# Designing a minibinder for a WYL domain-containing protein

The target is a WYL domain-containing protein.

Target sequence: MDRIKSICIEEELCQSHDGSLEQILKQMLSYKKLYNVILRAEKGETYNSIKNRYSLGFLEETDLGSKMEIEFQTDSFEILSKQLIEYGSGIEIVQPDELKCITRKHLAQITNHCLNLI

Starting binder: SNRRENVAVLIVLQSAVDEIIASGDYARVSPELYEAASQFVDRRIAGEPILRRRGQRILRLYRRLLKKAN

Folding the sequences together gives this model.
Amino acid sequence: MDRIKSICIEEELCQSHDGSLEQILKQMLSYKKLYNVILRAEKGETYNSIKNRYSLGFLEETDLGSKMEIEFQTDSFEILSKQLIEYGSGIEIVQPDELKCITRKHLAQITNHCLNLI
Amino acid sequence: SNRRENVAVLIVLQSAVDEIIASGDYARVSPELYEAASQFVDRRIAGEPILRRRGQRILRLYRRLLKKAN
Repeated sequence: MDRIKSICIEEELCQSHDGSLEQILKQMLSYKKLYNVILRAEKGETYNSIKNRYSLGFLEETDLGSKMEIEFQTDSFEILSKQLIEYGSGIEIVQPDELKCITRKHLAQITNHCLNLI
Repeated sequence: SNRRENVAVLIVLQSAVDEIIASGDYARVSPELYEAASQFVDRRIAGEPILRRRGQRILRLYRRLLKKAN
């Protein structure tokens, strides 16, 4: 029964002490890589869609006039990159460069698939 | 604690819920994690209303998983 799935290592220490709470949460954070993302989205439907979909990880936003700059955290570039392709020219990736690379890769894969269909 | 770290904790807690739901492996449900998450929401982010609401939703989902694990 000493399996990692229940966070058993410090189970008895976590119930009444802030240090035990912090330790458990820190261990959870160490198992998950999180990414910081900055996007620029045209105001309106594109911005509202991104804000709603990524509200859990939302950190801050800046009004740039016709666009909003949004910073948020996410645990997966897979889903995000596909959604960014959907928005097309209404969205710009400010950072990170890794997300730009993954998005370009997915676009090339989609393009090749579509060319094989026609 | 800082806002960036608090948001990261919420993402990790939501991910834990999502992984249990997707796998159906309710043996992974942890009362100790639920208690830790409850204390985090009630104490660490009590002064951040938007984050607290997000955390409370996650806690409700986790509590349902605790009931299914029994």

All structures and binding outcomes here come from computational prediction, not from measurement.

## Helix 2 and its surroundings

Q: Binder Val9 rests against target Leu25 and Leu29, and binder Ala36 against target Ile24. What does V9I+A36V do?

A: The design is predicted to bind better and becomes the running best, the base for further swaps. Both residues keep their partners, and binder Glu5 and Gln39 now reach target Leu29 and Leu21, respectively. Slightly larger nonpolar side chains probably fill this greasy surface better, though neither swap can be credited alone.

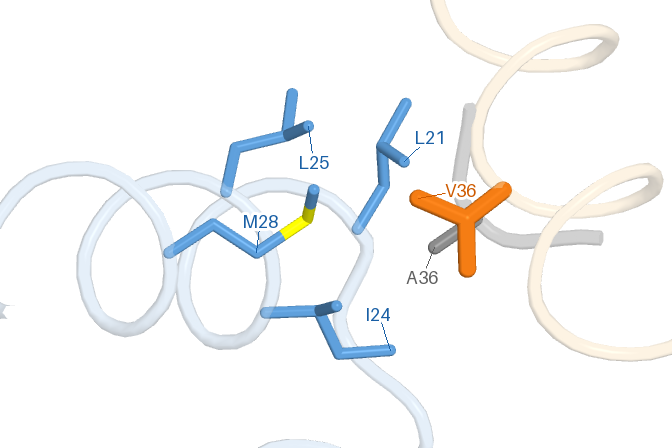
A36V beside target Ile24 and Leu25, with the old side chain gray, the new one orange and target residues blue. Each close-up shows one of several predicted models, with close polar atoms joined by dashes; some don't hold up in repeat predictions, and the text doesn't count them.

Q: Binder Val36 touches target Ile24, and binder Arg54 hydrogen-bonds to the backbone of target Ser55, Leu56 and Phe58. Binder Ser30 and Glu32 lack steady partners. What follows from S30L+E32P+V36A+R54D?

A: Predicted binding is far weaker. The binder shifts, its Ala36 only grazes the target, and its Pro32 meets target Leu13. Aspartate cannot donate arginine's hydrogen bonds, which may explain part of the loss.

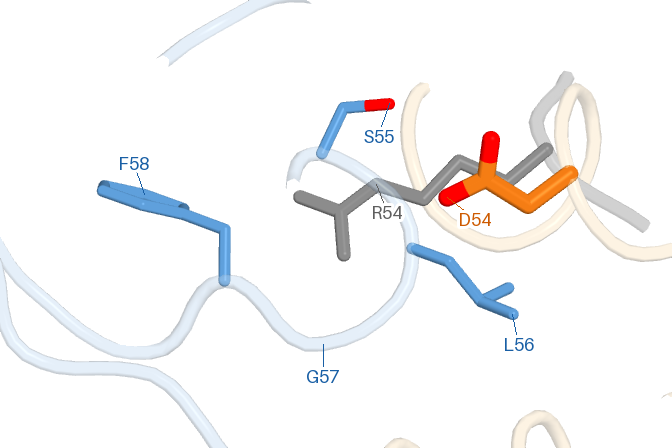
R54D beside target Ser55, Leu56 and Phe58.

Q: Binder Arg28 forms a salt bridge with target Asp2, while binder Val36 covers target Ile24. How does R28K+V36G fare?

A: The modelled interaction gets weaker. Binder Lys28 finds no lasting partner, and Gly36 merely brushes target Leu21. Glycine removes nonpolar surface and tends to loosen helices, although the lost salt bridge could also matter.

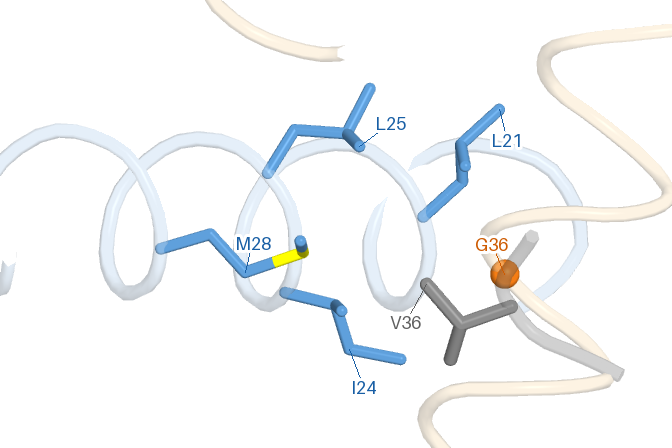
V36G near target Leu21 and Ile24.

## Helix 1 and the target surfaces beside it

Q: Binder Arg3 hydrogen-bonds to the backbone of target Leu59, Val7 lies on target Gly57 and Leu59, Leu10 grazes target Leu56, and Arg28 pairs with target Asp2. What about R3I+V7M+L10V+R28K?

A: These swaps are predicted to destabilize the complex greatly, and the binder cannot be placed reliably. Methionine may be too long for the space over target Gly57, but that is only an inference.

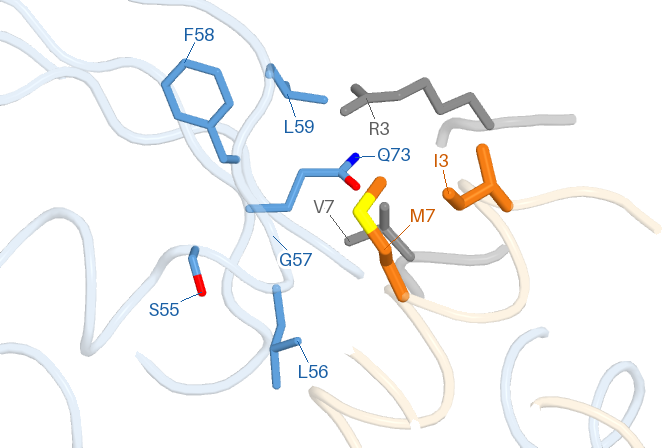
V7M and R3I near target Gly57 and Leu59.

Q: What happens with V7M+S15Q+A16L+R28F? Binder Val7 touches target Gly57 and Leu59, Ser15 hydrogen-bonds to target Lys32, Arg28 pairs with target Asp2, and Ala16 has no regular partner.

A: The design is predicted to bind far worse, with no trustworthy arrangement of the chains. Like the previous design, it carries V7M and replaces binder Arg28, so either change could contribute.

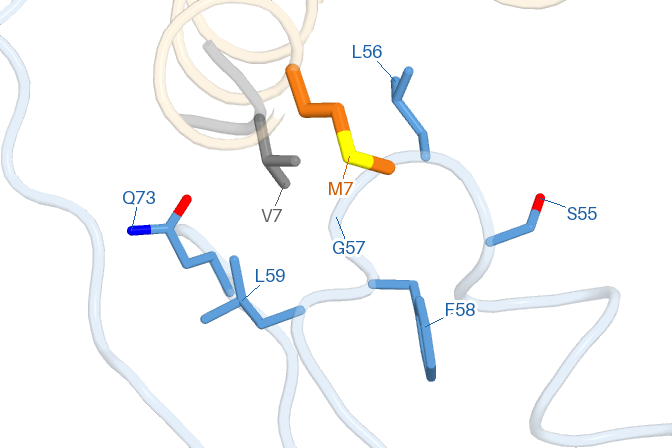
V7M beside target Gly57, Leu59 and Gln73.

Q: Binder Glu5 pairs with target Lys26, touches target Leu29 and sits near the like-charged target Glu22. Binder Leu10 skims target Leu56, Arg28 pairs with target Asp2, and Arg54 holds the backbone around target Leu56. What does E5V+L10V+R28D+R54W bring?

A: The modelled interaction gets much weaker, and the binder's position becomes uncertain. Giving up salt bridges and arginine's hydrogen bonds probably outweighs any relief from charge repulsion.

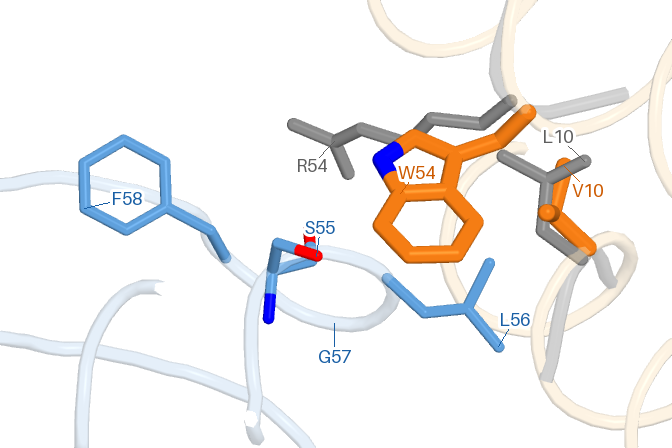
R54W and L10V, laid onto the earlier design's pose, near target Ser55, Leu56 and Phe58.

Q: Binder Ile9 contacts target Leu25 and Leu29, and binder Phe40 also meets Leu25. How does I9V+F40L compare?

A: Predicted binding is about the same, so the running best stays. Binder Val9 now touches target Met28, while Leu40 spreads over target Ile24, Leu25 and Met28. Binder Ser15 loses its hydrogen bond to target Lys32. Gains and losses seem to balance as the nonpolar contacts rearrange.

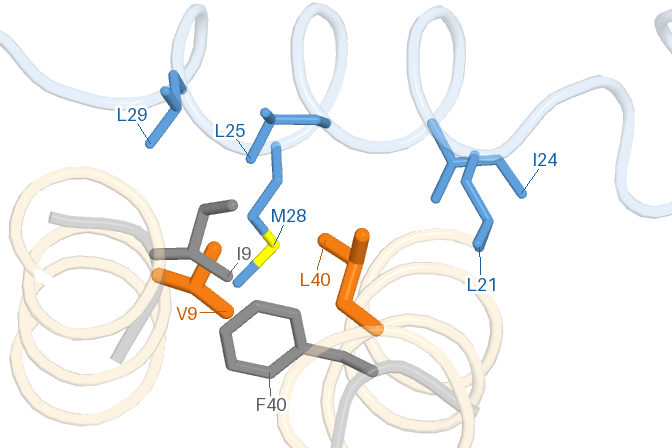
F40L and I9V against target Ile24, Leu25, Met28 and Leu29.

Q: Binder Ile11 nestles among target Leu34, Leu56, Gly57, Gln73 and Asp75. Binder Val7 meets target Gly57 and Leu59, Arg28 target Asp2, and Val36 target Ile24. What comes of V7G+I11R+R28K+V36M?

A: Predicted binding is far weaker, and no dependable pose emerges. A long, charged arginine probably suits the partly nonpolar pocket poorly, and glycine may loosen helix 1.

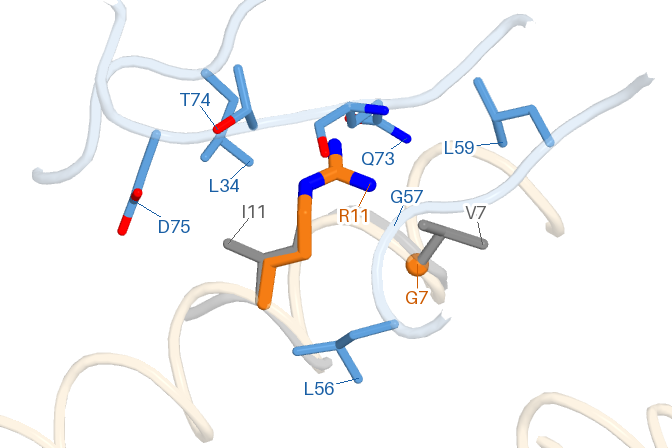
I11R and V7G, laid onto the earlier design's pose, near target Leu34, Leu56 and Leu59.

Q: Binder Ser15 bonds to target Lys32, Arg28 pairs with target Asp2, Phe40 touches target Leu25, and Glu32 has no steady contact. What is the effect of S15Q+R28E+E32L+F40Y?

A: The design is predicted to bind much worse. Binder Gln15 bonds to target Asp75 instead, Tyr40 stays on target Leu25, and Glu28 and Leu32 lack partners. Binder Arg4 loses its backbone hydrogen bond to target Gln73. That loss and the charge reversal at binder position 28 are plausible causes.

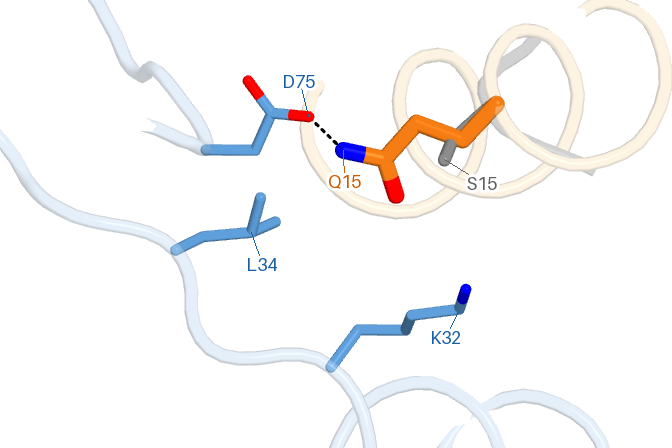
S15Q near target Lys32 and Asp75, with the old binder laid onto the new pose.

Q: Binder Ile9 leans on target Leu25 and Leu29, whereas binder Ser30 makes no lasting contact. What does I9A+S30N change?

A: The modelled interaction gets weaker. The binder shifts, bringing Ala9 to target Met28 and Asn30 just within reach of target Tyr31, and its hydrogen bonds to target Leu59 and Gln73 disappear. Alanine is probably too small to span the two leucines.

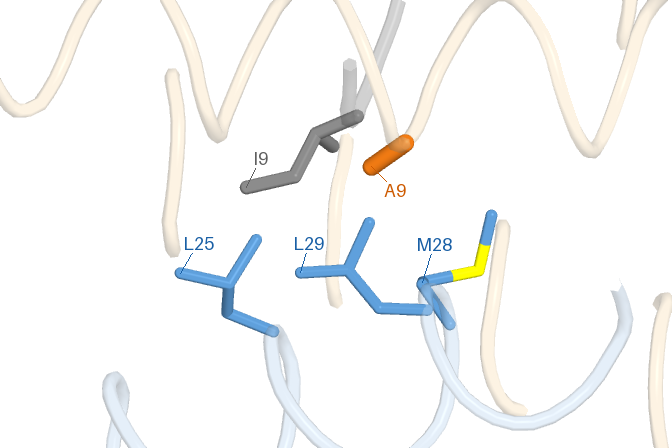
I9A beside target Leu25, Met28 and Leu29.

## The binder loop and its flanking helices

Q: Binder Arg3 bonds to the backbone of target Leu59, while binder Ala16, Val29 and Ser30 have no steady partners. How does R3M+A16R+V29Y+S30L fare?

A: These swaps are predicted to stabilize the complex, and all enter the running best. Binder Tyr29 lies against target Ile9, Glu10 and Leu13 and hydrogen-bonds to Glu10. Binder Arg16 pairs with target Glu12, Met3 rests on target Leu59, and Leu30 stays free. Nearby, binder Tyr26 reaches target Lys5 and Ile9, and binder Arg28 pairs with target Glu10. A wider grip on this target helix likely helps, although no swap is isolated.

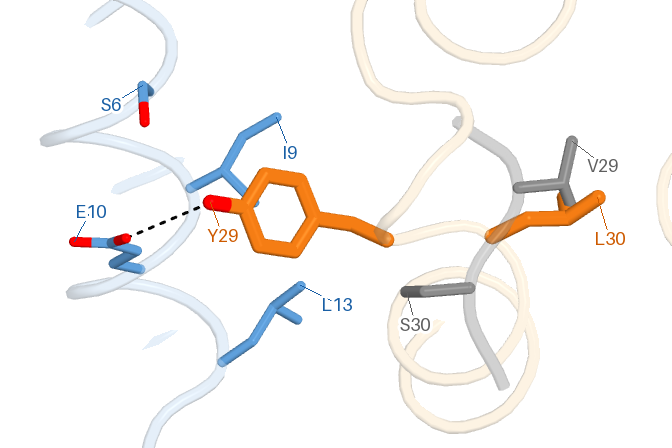
V29Y and S30L near target Ile9, Glu10 and Leu13, with the old binder laid onto the new pose.

Q: Binder Ile11 fills the pocket by target Leu34 and Leu56, Asp25 sits near the like-charged target Asp2, Val36 touches target Ile24, and Arg44 pairs with target Glu22. What about I11F+D25R+V36Q+R44W?

A: Predicted binding is far weaker, and the binder's placement is unreliable. A rigid ring may crowd the pocket, glutamine brings a polar group to a greasy patch, and tryptophan cannot form a salt bridge.

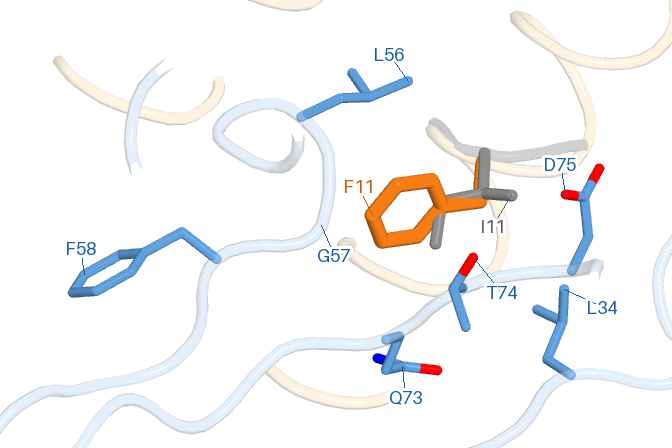
I11F, laid onto the earlier design's pose, among target Leu34, Leu56 and Gln73.

Q: Binder Tyr29 engages target Ile9, Glu10 and Leu13, Gln39 touches target Leu21, Phe40 grazes target Leu21 and Leu25, and Arg44 pairs with target Glu22. What does Y29F+Q39M+F40Y+R44F do?

A: The design is predicted to bind worse. Binder Met39, Tyr40 and Phe44 all touch the target, but Phe29 lets go, Tyr26 leaves target Lys5 and Ile9, and the salt bridge to Glu22 is gone. The hydroxyl of binder Tyr29 may anchor the loop by bonding to target Glu10.

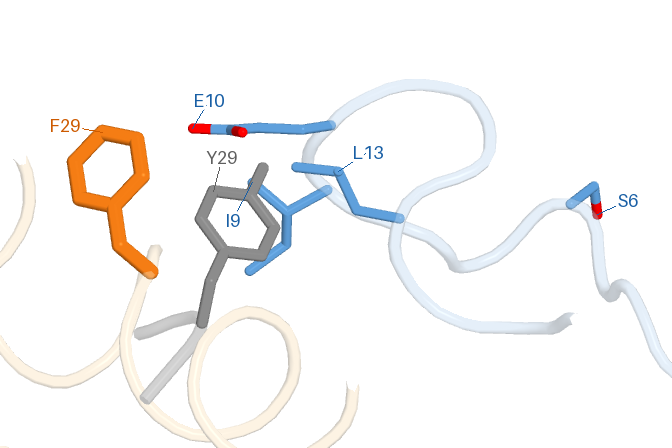
Y29F near target Ile9, Glu10 and Leu13.

## The pocket by target Leu34 and Leu56

Q: Binder Ile11 contacts target Leu34, Leu56, Gly57, Gln73 and Asp75. In binder helix 3, Ile50, Leu61 and Tyr62 lack steady target contacts. What follows from I11L+I50D+L61E+Y62F?

A: The modelled interaction gets stronger, and this design becomes the running best. Binder Leu11 keeps the same partners except target Asp75, the swapped helix 3 residues gain none, and binder Glu19 loses its salt bridge to target Lys32. These contacts do not explain the gain.

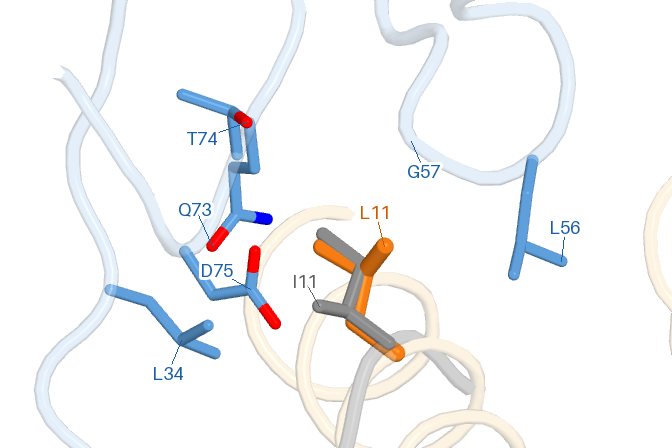
I11L among target Leu34, Leu56, Gly57 and Gln73.

Q: Binder Leu11 occupies that pocket, Arg16 now touches target Ile9, Leu33 meets target Leu13, and Tyr29 engages both of those and target Glu10. How does L11Y+R16N+Y29T+L33F compare?

A: It is predicted to bind far worse. Binder Tyr11 hydrogen-bonds to target Asp75 but leaves target Gly57 and Gln73. Binder Phe33 meets target Ile9 and Met28, while Asn16 and Thr29 hold nothing steadily. The new bonds apparently cannot offset the lost loop anchor and altered pocket fit.

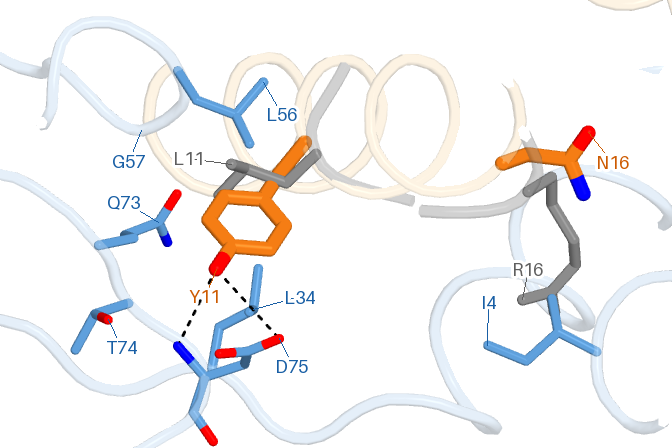
L11Y and R16N with target Leu34, Leu56 and Asp75.

## The target's helices

Q: Binder Ile9 spans target Leu25 and Leu29, and binder Leu30 has no regular partner. What happens with I9A+L30R?

A: The pair is predicted to destabilize the complex greatly, leaving no reliable pose. Both designs carrying I9A lose ground, which suggests this position needs more nonpolar bulk, though L30R may add to the damage.

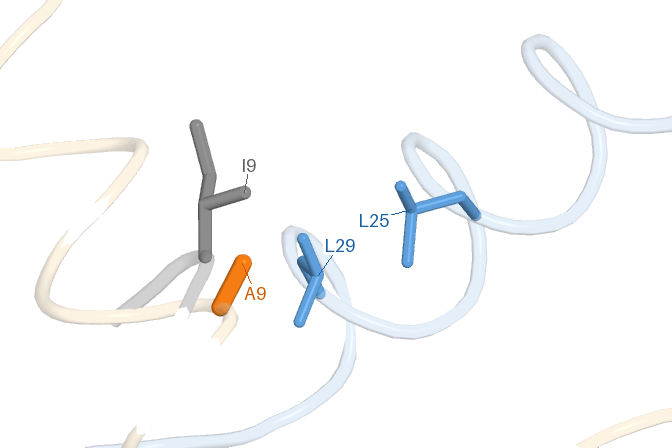
I9A beside target Leu25 and Leu29.

Q: Binder Leu10 brushes target Leu56, Arg28 pairs with target Glu10, Glu32 touches target Leu13, and Gln39 meets target Leu21. What comes of L10M+R28Y+E32M+Q39L?

A: Predicted binding is much weaker. The binder shifts, with Met10 on target Leu56, Met32 on target Cys14, Leu39 on target Leu21 and Tyr28 unpartnered. Hydrogen bonds to target Gln73 and Leu56 vanish. Added greasy surface seems a poor substitute for the polar links that position the binder.

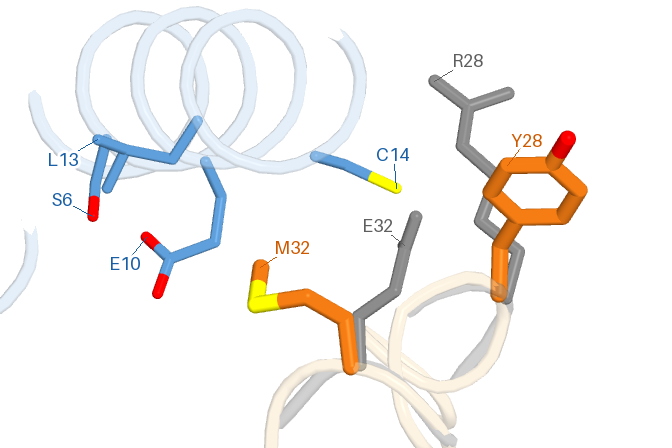
E32M and R28Y near target Glu10, Leu13 and Cys14.

## The whole interface

The overall best design carries R3M+V9I+I11L+A16R+V29Y+S30L+A36V+I50D+L61E+Y62F. It is predicted to bind far better than the start, with a confidently modelled interface.

Final binder: SNMRENVAILLVLQSRVDEIIASGDYARYLPELYEVASQFVDRRIAGEPDLRRRGQRILREFRRLLKKAN

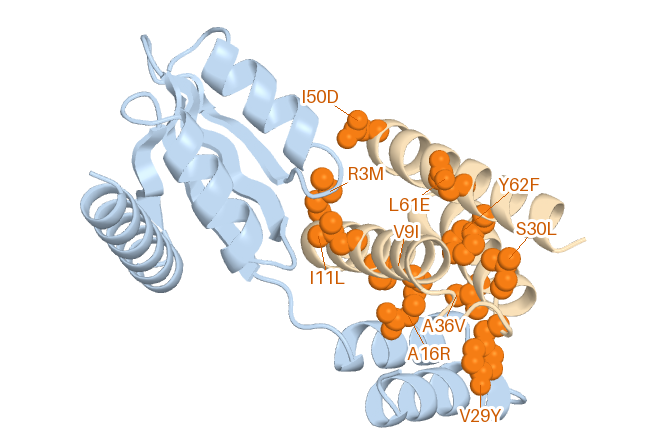
The final complex, with the target pale blue, the binder pale orange and side chains that differ from the start as orange spheres.

The predictions favor medium-sized nonpolar side chains at the center of the interface: binder Val7 over target Gly57 and Leu59, Ile9 across target Leu25 and Leu29, Leu11 between target Leu34 and Leu56, and Val36 on target Ile24.

Around that center, they favor specific polar links. Binder Tyr29 offers a ring to target Ile9 and Leu13 and a hydrogen bond to target Glu10, which also pairs with binder Arg28. Binder Arg4 engages target Glu71 and Gln73, and binder Arg54 holds the backbone around target Leu56.

Because the swaps come in groups, the warnings are inferences. On the binder, the predictions argue against methionine or glycine at position 7, alanine at 9, aromatic residues or arginine at 11, and tiny or long side chains at 36. They also disfavor giving up Arg28, Tyr29 or Arg54.